Designing a minibinder against RNA polymerase subunit omega

The target is DNA-directed RNA polymerase subunit omega from a Chthoniobacterales bacterium.

Target sequence: MNPMLLEKARETVGNDKILVNLVSRRVRQLNATSRPLVEVEPGMGFIDIALKEIGEGKLSARGRAADSAAAA

Starting binder: SLEAFREVLREMERWGPDSDLGRAALNYLRNGFNRGRSAEVLRRHVDFLIRLLEAGPRPEPEVLRFLREMRRALQ

Folding the sequences together gives this model.
């Protein structure tokens, strides 16, 4: 069970300001109809989804958002 | 206290956020409370959400007010 989406995401990024920017950018993408890269459970909102994606490395594993973050 | 936090959480739910970030924040905190997270853990969640809403795609002053009340309740 991954009950601490925020904590896992914090461990992955290592900096709260960077984490906030990643989550904000990802929520914007999800608002613009991008598909979630993780399994979405009932009751999850965009913040939950973004944190799960970051903590599971899906943005890096997917290569699009992670490539943009690394290049940009 | 957790009781004070729960009361603010119920007030926010009654108010009814109508934005994706506001609803997501409410759901995130309810899940943490329902899972029995400690006041310390919930406070860290609230602090993160305050920073997120301040940097988010649009201003959410009502959501920020609720979050700040929650943070004070968890002091």
């Amino acid at each position: 069970m991954n009950p601490m989406l925020l904590e896992k995401a914090r461990e992955t990024v290592g900096n709260d300001k960077i984490l906030v920017n990643l989550v904000s950018r990802r929520v914007r993408q999800l608002n613009a109809t991008s598909r979630p890269l993780v399994e979405v459970e009932p009751g999850m909102g965009f913040i939950d989804i973004a944190l799960k994606e970051i903590g599971e490395g899906k943005l890096s594993a997917r290569g699009r958002a992670a490539d943009s973050a690394a290049a940009a | 206290s957790l009781e004070a936090f729960r009361e603010v959480l119920r007030e926010m739910e009654r108010w009814g956020p109508d934005s994706d970030l506001g609803r997501a924040a409410l759901n995130y905190l309810r899940n943490g409370f329902n899972r029995g997270r400690s006041a310390e853990v919930l406070r860290r969640h609230v602090d993160f959400l305050i920073r997120l809403l301040e940097a988010g795609p649009r201003p959410e002053p009502e959501v920020l007010r609720f979050l700040r009340e929650m943070r004070r309740a968890l002091q």

All structures and binding effects here are computed estimates that only experiments could confirm.

The first mutant combines D20E, L21I, H45W and F48K, and its predicted effect is strongly negative. In the starting design, our baseline, binder F48 rests against target L6, L19, V20 and V23, while D20, L21 and H45 have fewer partners. The mutant cannot be placed reliably on the target. A charged lysine in that hydrophobic patch is a likely cause, though any of the mutations could contribute.

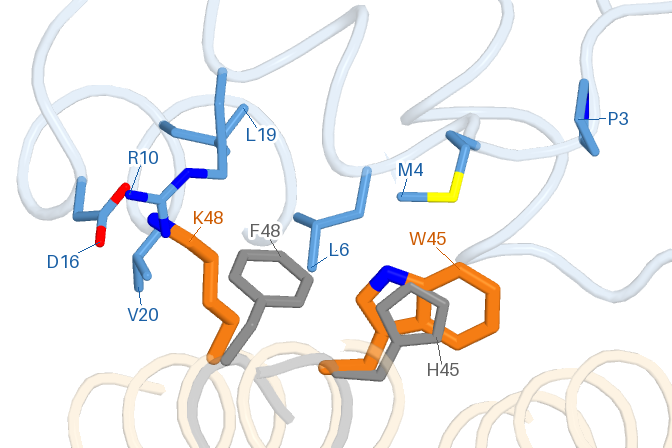
F48K and H45W overlaid on the baseline pose near target L6, L19 and V20, with old side chains gray, new ones orange and target residues blue. In every panel, a dashed line is a polar contact in that particular model; the description keeps to bonds found in a majority of the models.

With D20N, F48R, R51N and L52H, predicted binding is much weaker. Again no dependable pose emerges. Binder L52 normally lies against target V23, S24 and I47, so this mutant probably suffers from making both it and F48 polar.

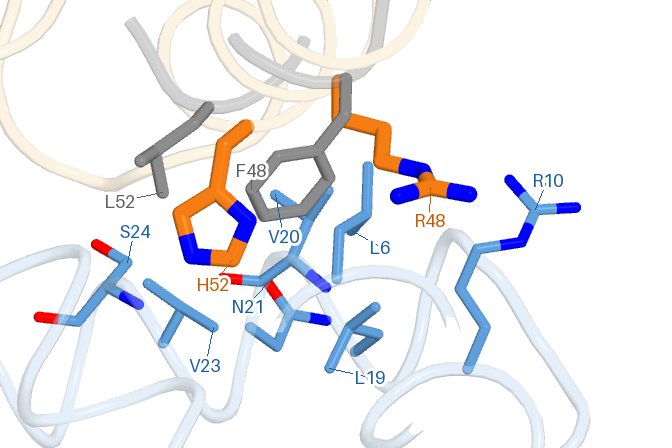
F48R and L52H overlaid on the baseline pose near target L19, V20, V23 and S24.

N27E with Y28I is predicted to impair binding. Binder N27 has no lasting target contact, whereas Y28 lies against target D48 and L51. The shorter isoleucine may not reach as far, but the pose is uncertain and the added charge could also matter.

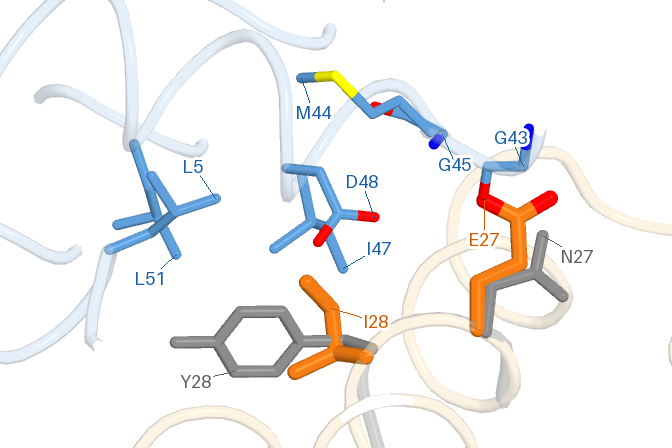
Y28I and N27E overlaid on the baseline pose near target I47, D48 and L51.

A24F alone is predicted to be damaging. The binder's small alanine, in helix 2, sits against target I47. The mutant has no reliable pose, perhaps because a phenyl ring does not fit where the surfaces meet so closely.

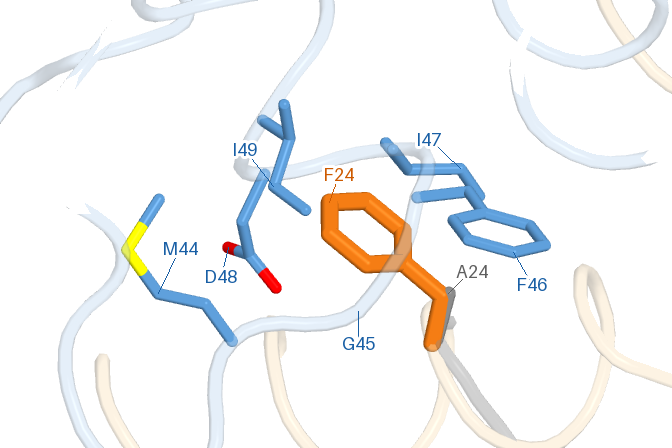
A24F overlaid on the baseline pose near target F46, I47 and D48.

The pair R35S and D47E is predicted to be advantageous and becomes the baseline. Binder R35 only grazes target M1, and neither the serine nor either acid at binder position 47 holds a steady contact. The contacts leave this gain unexplained.

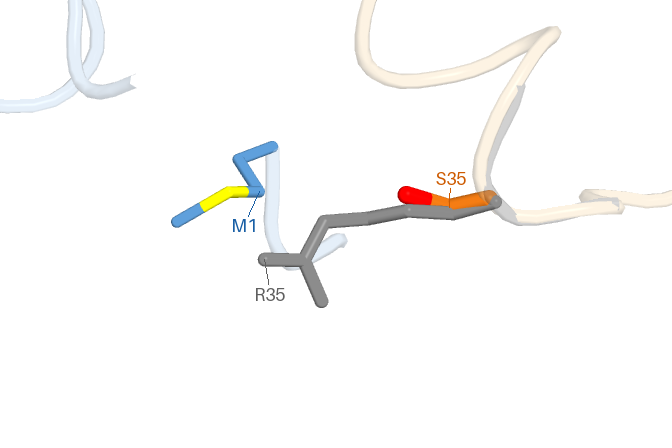
R35S near target M1, with the old binder overlaid on the new pose.

Adding D20Q and L21T gives an expected weaker binder. In the baseline, binder D20 hydrogen-bonds to target N31, and L21 lies on target S24 and V27. In the mutant the pose shifts: Q20 meets target K17, and T21 brushes target D16 and K17. Binder A24 and Y28 lose target I47, and Y28 also loses D48, suggesting that this end of helix 2 helps position the rest.

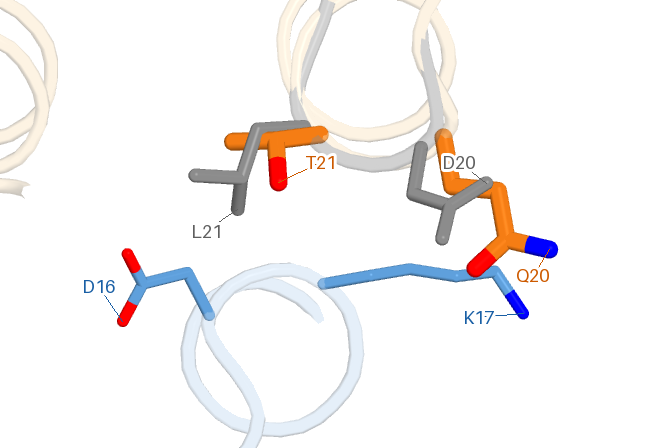
D20Q and L21T near target D16 and K17, with the old binder overlaid on the new pose.

F48L is predicted to impair binding severely. The ring's contacts with target L6, L19, V20 and V23 give way to an undefined pose. Leucine is also hydrophobic, so this helix 3 position appears to need phenylalanine's size or flat shape as well.

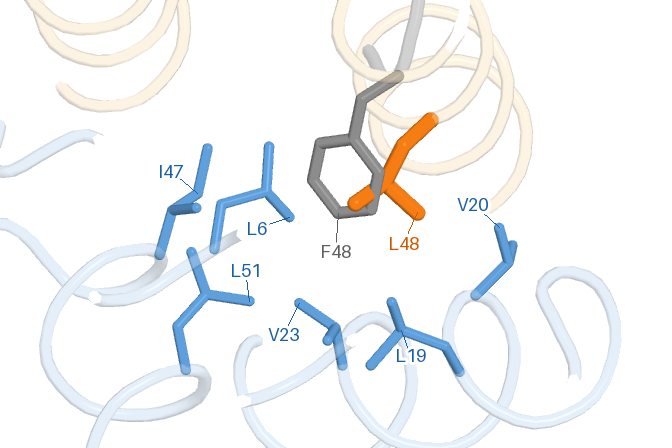
F48L with target L6, L19, V20 and V23.

For D20Y the predicted effect is positive, and the mutant is the new baseline. The aspartate's hydrogen bond to target N31 is exchanged for a ring lying across target V27, R28 and N31. Elsewhere, binder L21 eases off target V27, while binder Y28 gains packing and a backbone hydrogen bond with target N2. Broad coverage seems worth more here than the polar bond.

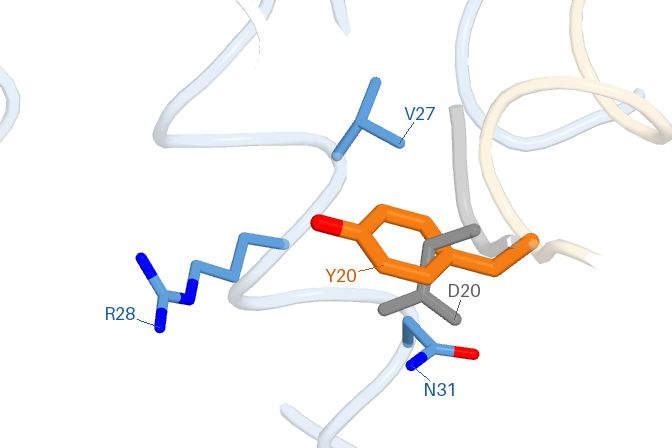
D20Y with target V27, R28 and N31.

L21I together with H45R makes predicted binding much weaker. Binder L21 now only skims target V27, and H45 rests on target N2 and P3. Losing the histidine's contacts may matter, but without a reliable pose the cause is unclear.

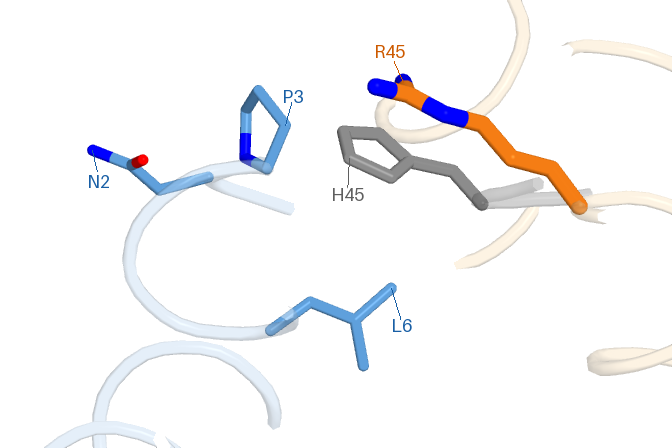
H45R with target N2, P3 and L6.

The combination L21I, R37F, R44K and H45R is predicted to improve binding and takes over as the baseline. In the binder's loop, R37 touches target P3, whereas F37 covers M1, N2 and P3. Binder R45 trades the histidine's packing for a salt bridge to target D48. K44 gives up the arginine's bridge to target E7, and I21 still only skims target V27. Binder N31 gains target M1, while Y28 loses target N2.

L21I and H45R were damaging as a pair, so R37F, R44K or both apparently change their effect. A ring covering the target's largely nonpolar N-terminus is a plausible reason, but no mutant isolates it.

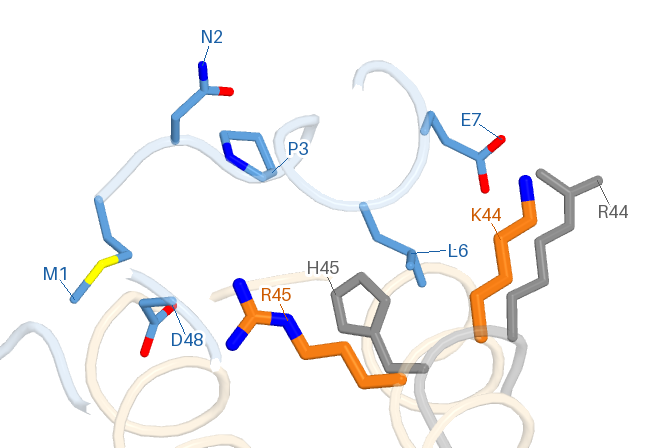
H45R and R44K with target P3, L6, E7 and D48.

Y20D with V41E is expected to be a weaker binder. The aspartate restores the hydrogen bond to target N31 but abandons V27 and R28, and binder I21 settles onto target V27. E41 loses the valine's faint contact with target P3. The result agrees with the earlier preference for tyrosine, although V41E may share responsibility.

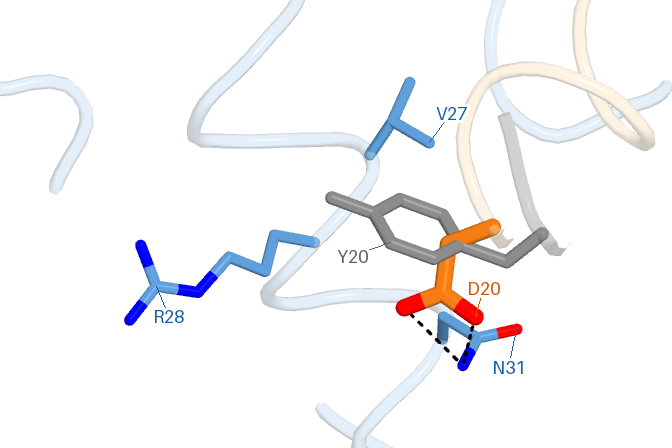
Y20D with target V27, R28 and N31.

The predicted effect of Y20F, I21H, K44L and A55S is negative. Binder F20 keeps the tyrosine's partners and adds target F46, H21 hydrogen-bonds to target S24, and positions 44 and 55 remain marginal. Binder N31 swaps target M1 for G43, F37 loses target N2, and L52 loses target V23. These distant losses may outweigh the new contacts, and no single mutation can be blamed.

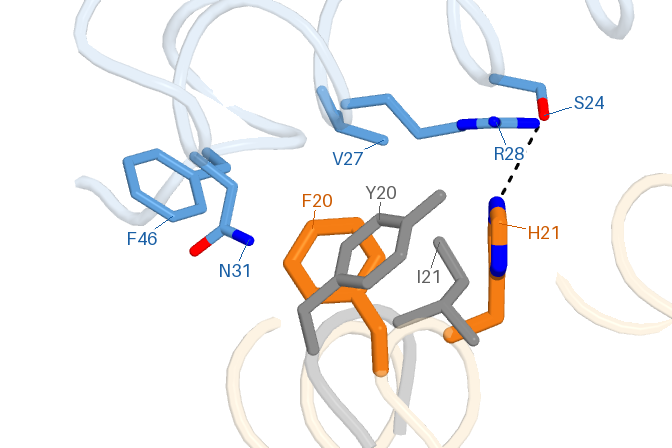
Y20F and I21H with target S24, V27, R28, N31 and F46.

Y28E is predicted to be highly damaging. The binder's tyrosine covers target I47, D48 and L51, while glutamate loses that packing and brings a negative charge near D48. Binder N31 also loses its hydrogen bond to target D48, and F37 loses target N2. Lost packing and charge repulsion probably act together.

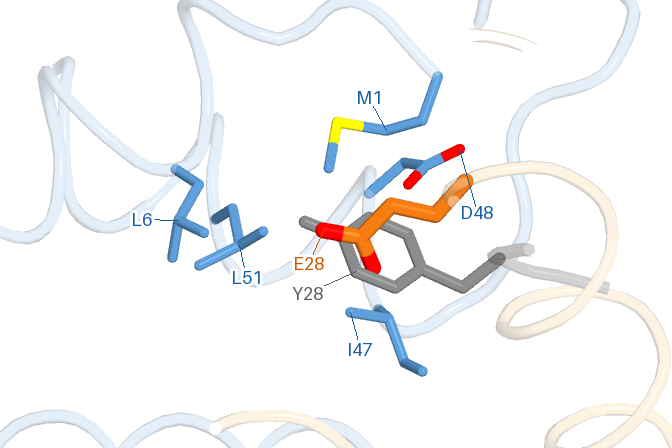
Y28E with target I47, D48 and L51.

W15L is predicted to be tolerated, with essentially no change, and the baseline stays. Neither side chain at this helix 1 position makes steady contact with the target.

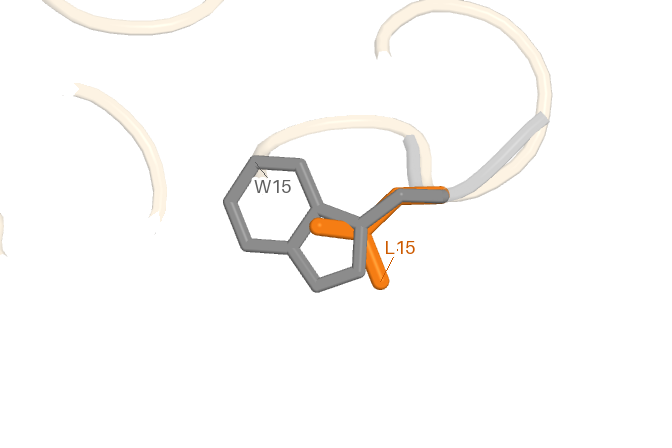
W15L, with no target residue close enough to draw.

The charge reversals R10E and E62R leave predicted binding about the same and are not carried forward. These binder positions, in helices 1 and 4, make no lasting target contact before or after. The bridge from binder R45 to target D48 disappears, which suggests it is not essential.

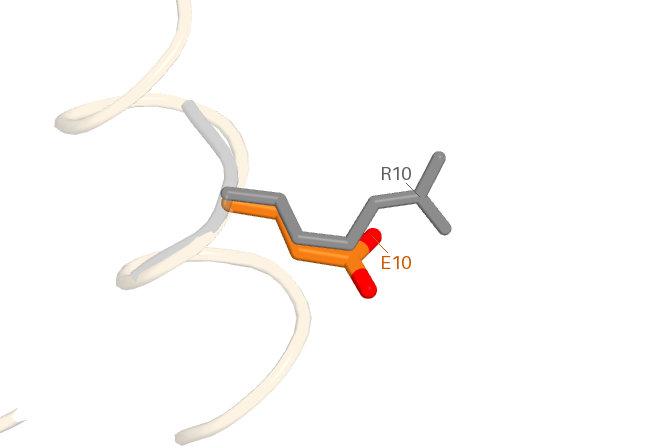
R10E, with no target residue close enough to draw.

With Y20L and Y28V, predicted binding is far weaker. The binder rings that covered target V27, R28 and N31 and target I47, D48 and L51 both become smaller aliphatic groups, and no reliable pose remains. This fits a need for aromatic bulk, though the two effects cannot be separated.

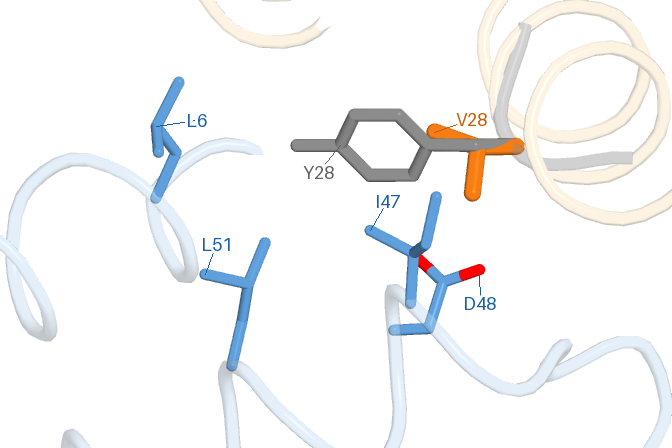
Y28V overlaid on the baseline pose near target I47, D48 and L51.

The best design overall carries D20Y, L21I, R35S, R37F, R44K, H45R and D47E. It is expected to be a much stronger binder than the start, and its interface is modelled with confidence.

Final binder: SLEAFREVLREMERWGPDSYIGRAALNYLRNGFNSGFSAEVLRKRVEFLIRLLEAGPRPEPEVLRFLREMRRALQ

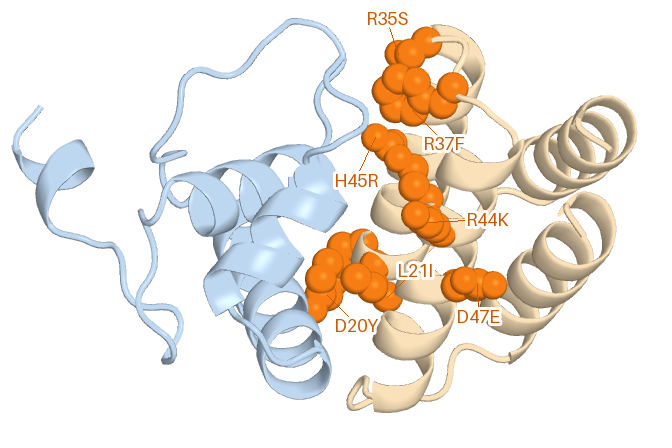
The final complex, with the target pale blue, the binder pale orange and side chains that differ from the start as orange spheres.

For this target, the predictions favor aromatic side chains on binder helices 2 and 3: phenylalanine at 48 against target L6, L19, V20 and V23, tyrosine at 28 over target I47, D48 and L51, and tyrosine at 20 across target V27, R28 and N31. Binder position 24 does better small, beside target I47. With less direct evidence, they favor leucine at 52 against target V20, V23 and S24, and phenylalanine at 37 over the target's N-terminus.

Polar contacts accompany this packing, though none is tested alone. Binder N31 hydrogen-bonds to target D48 and the backbone of G43, R45 pairs with target D48, and R51 pairs with target D16 despite lying near the like-charged target R10. The predictions argue against shrinking or charging the aromatic positions, crowding position 24, and placing an acid at 28 beside target D48.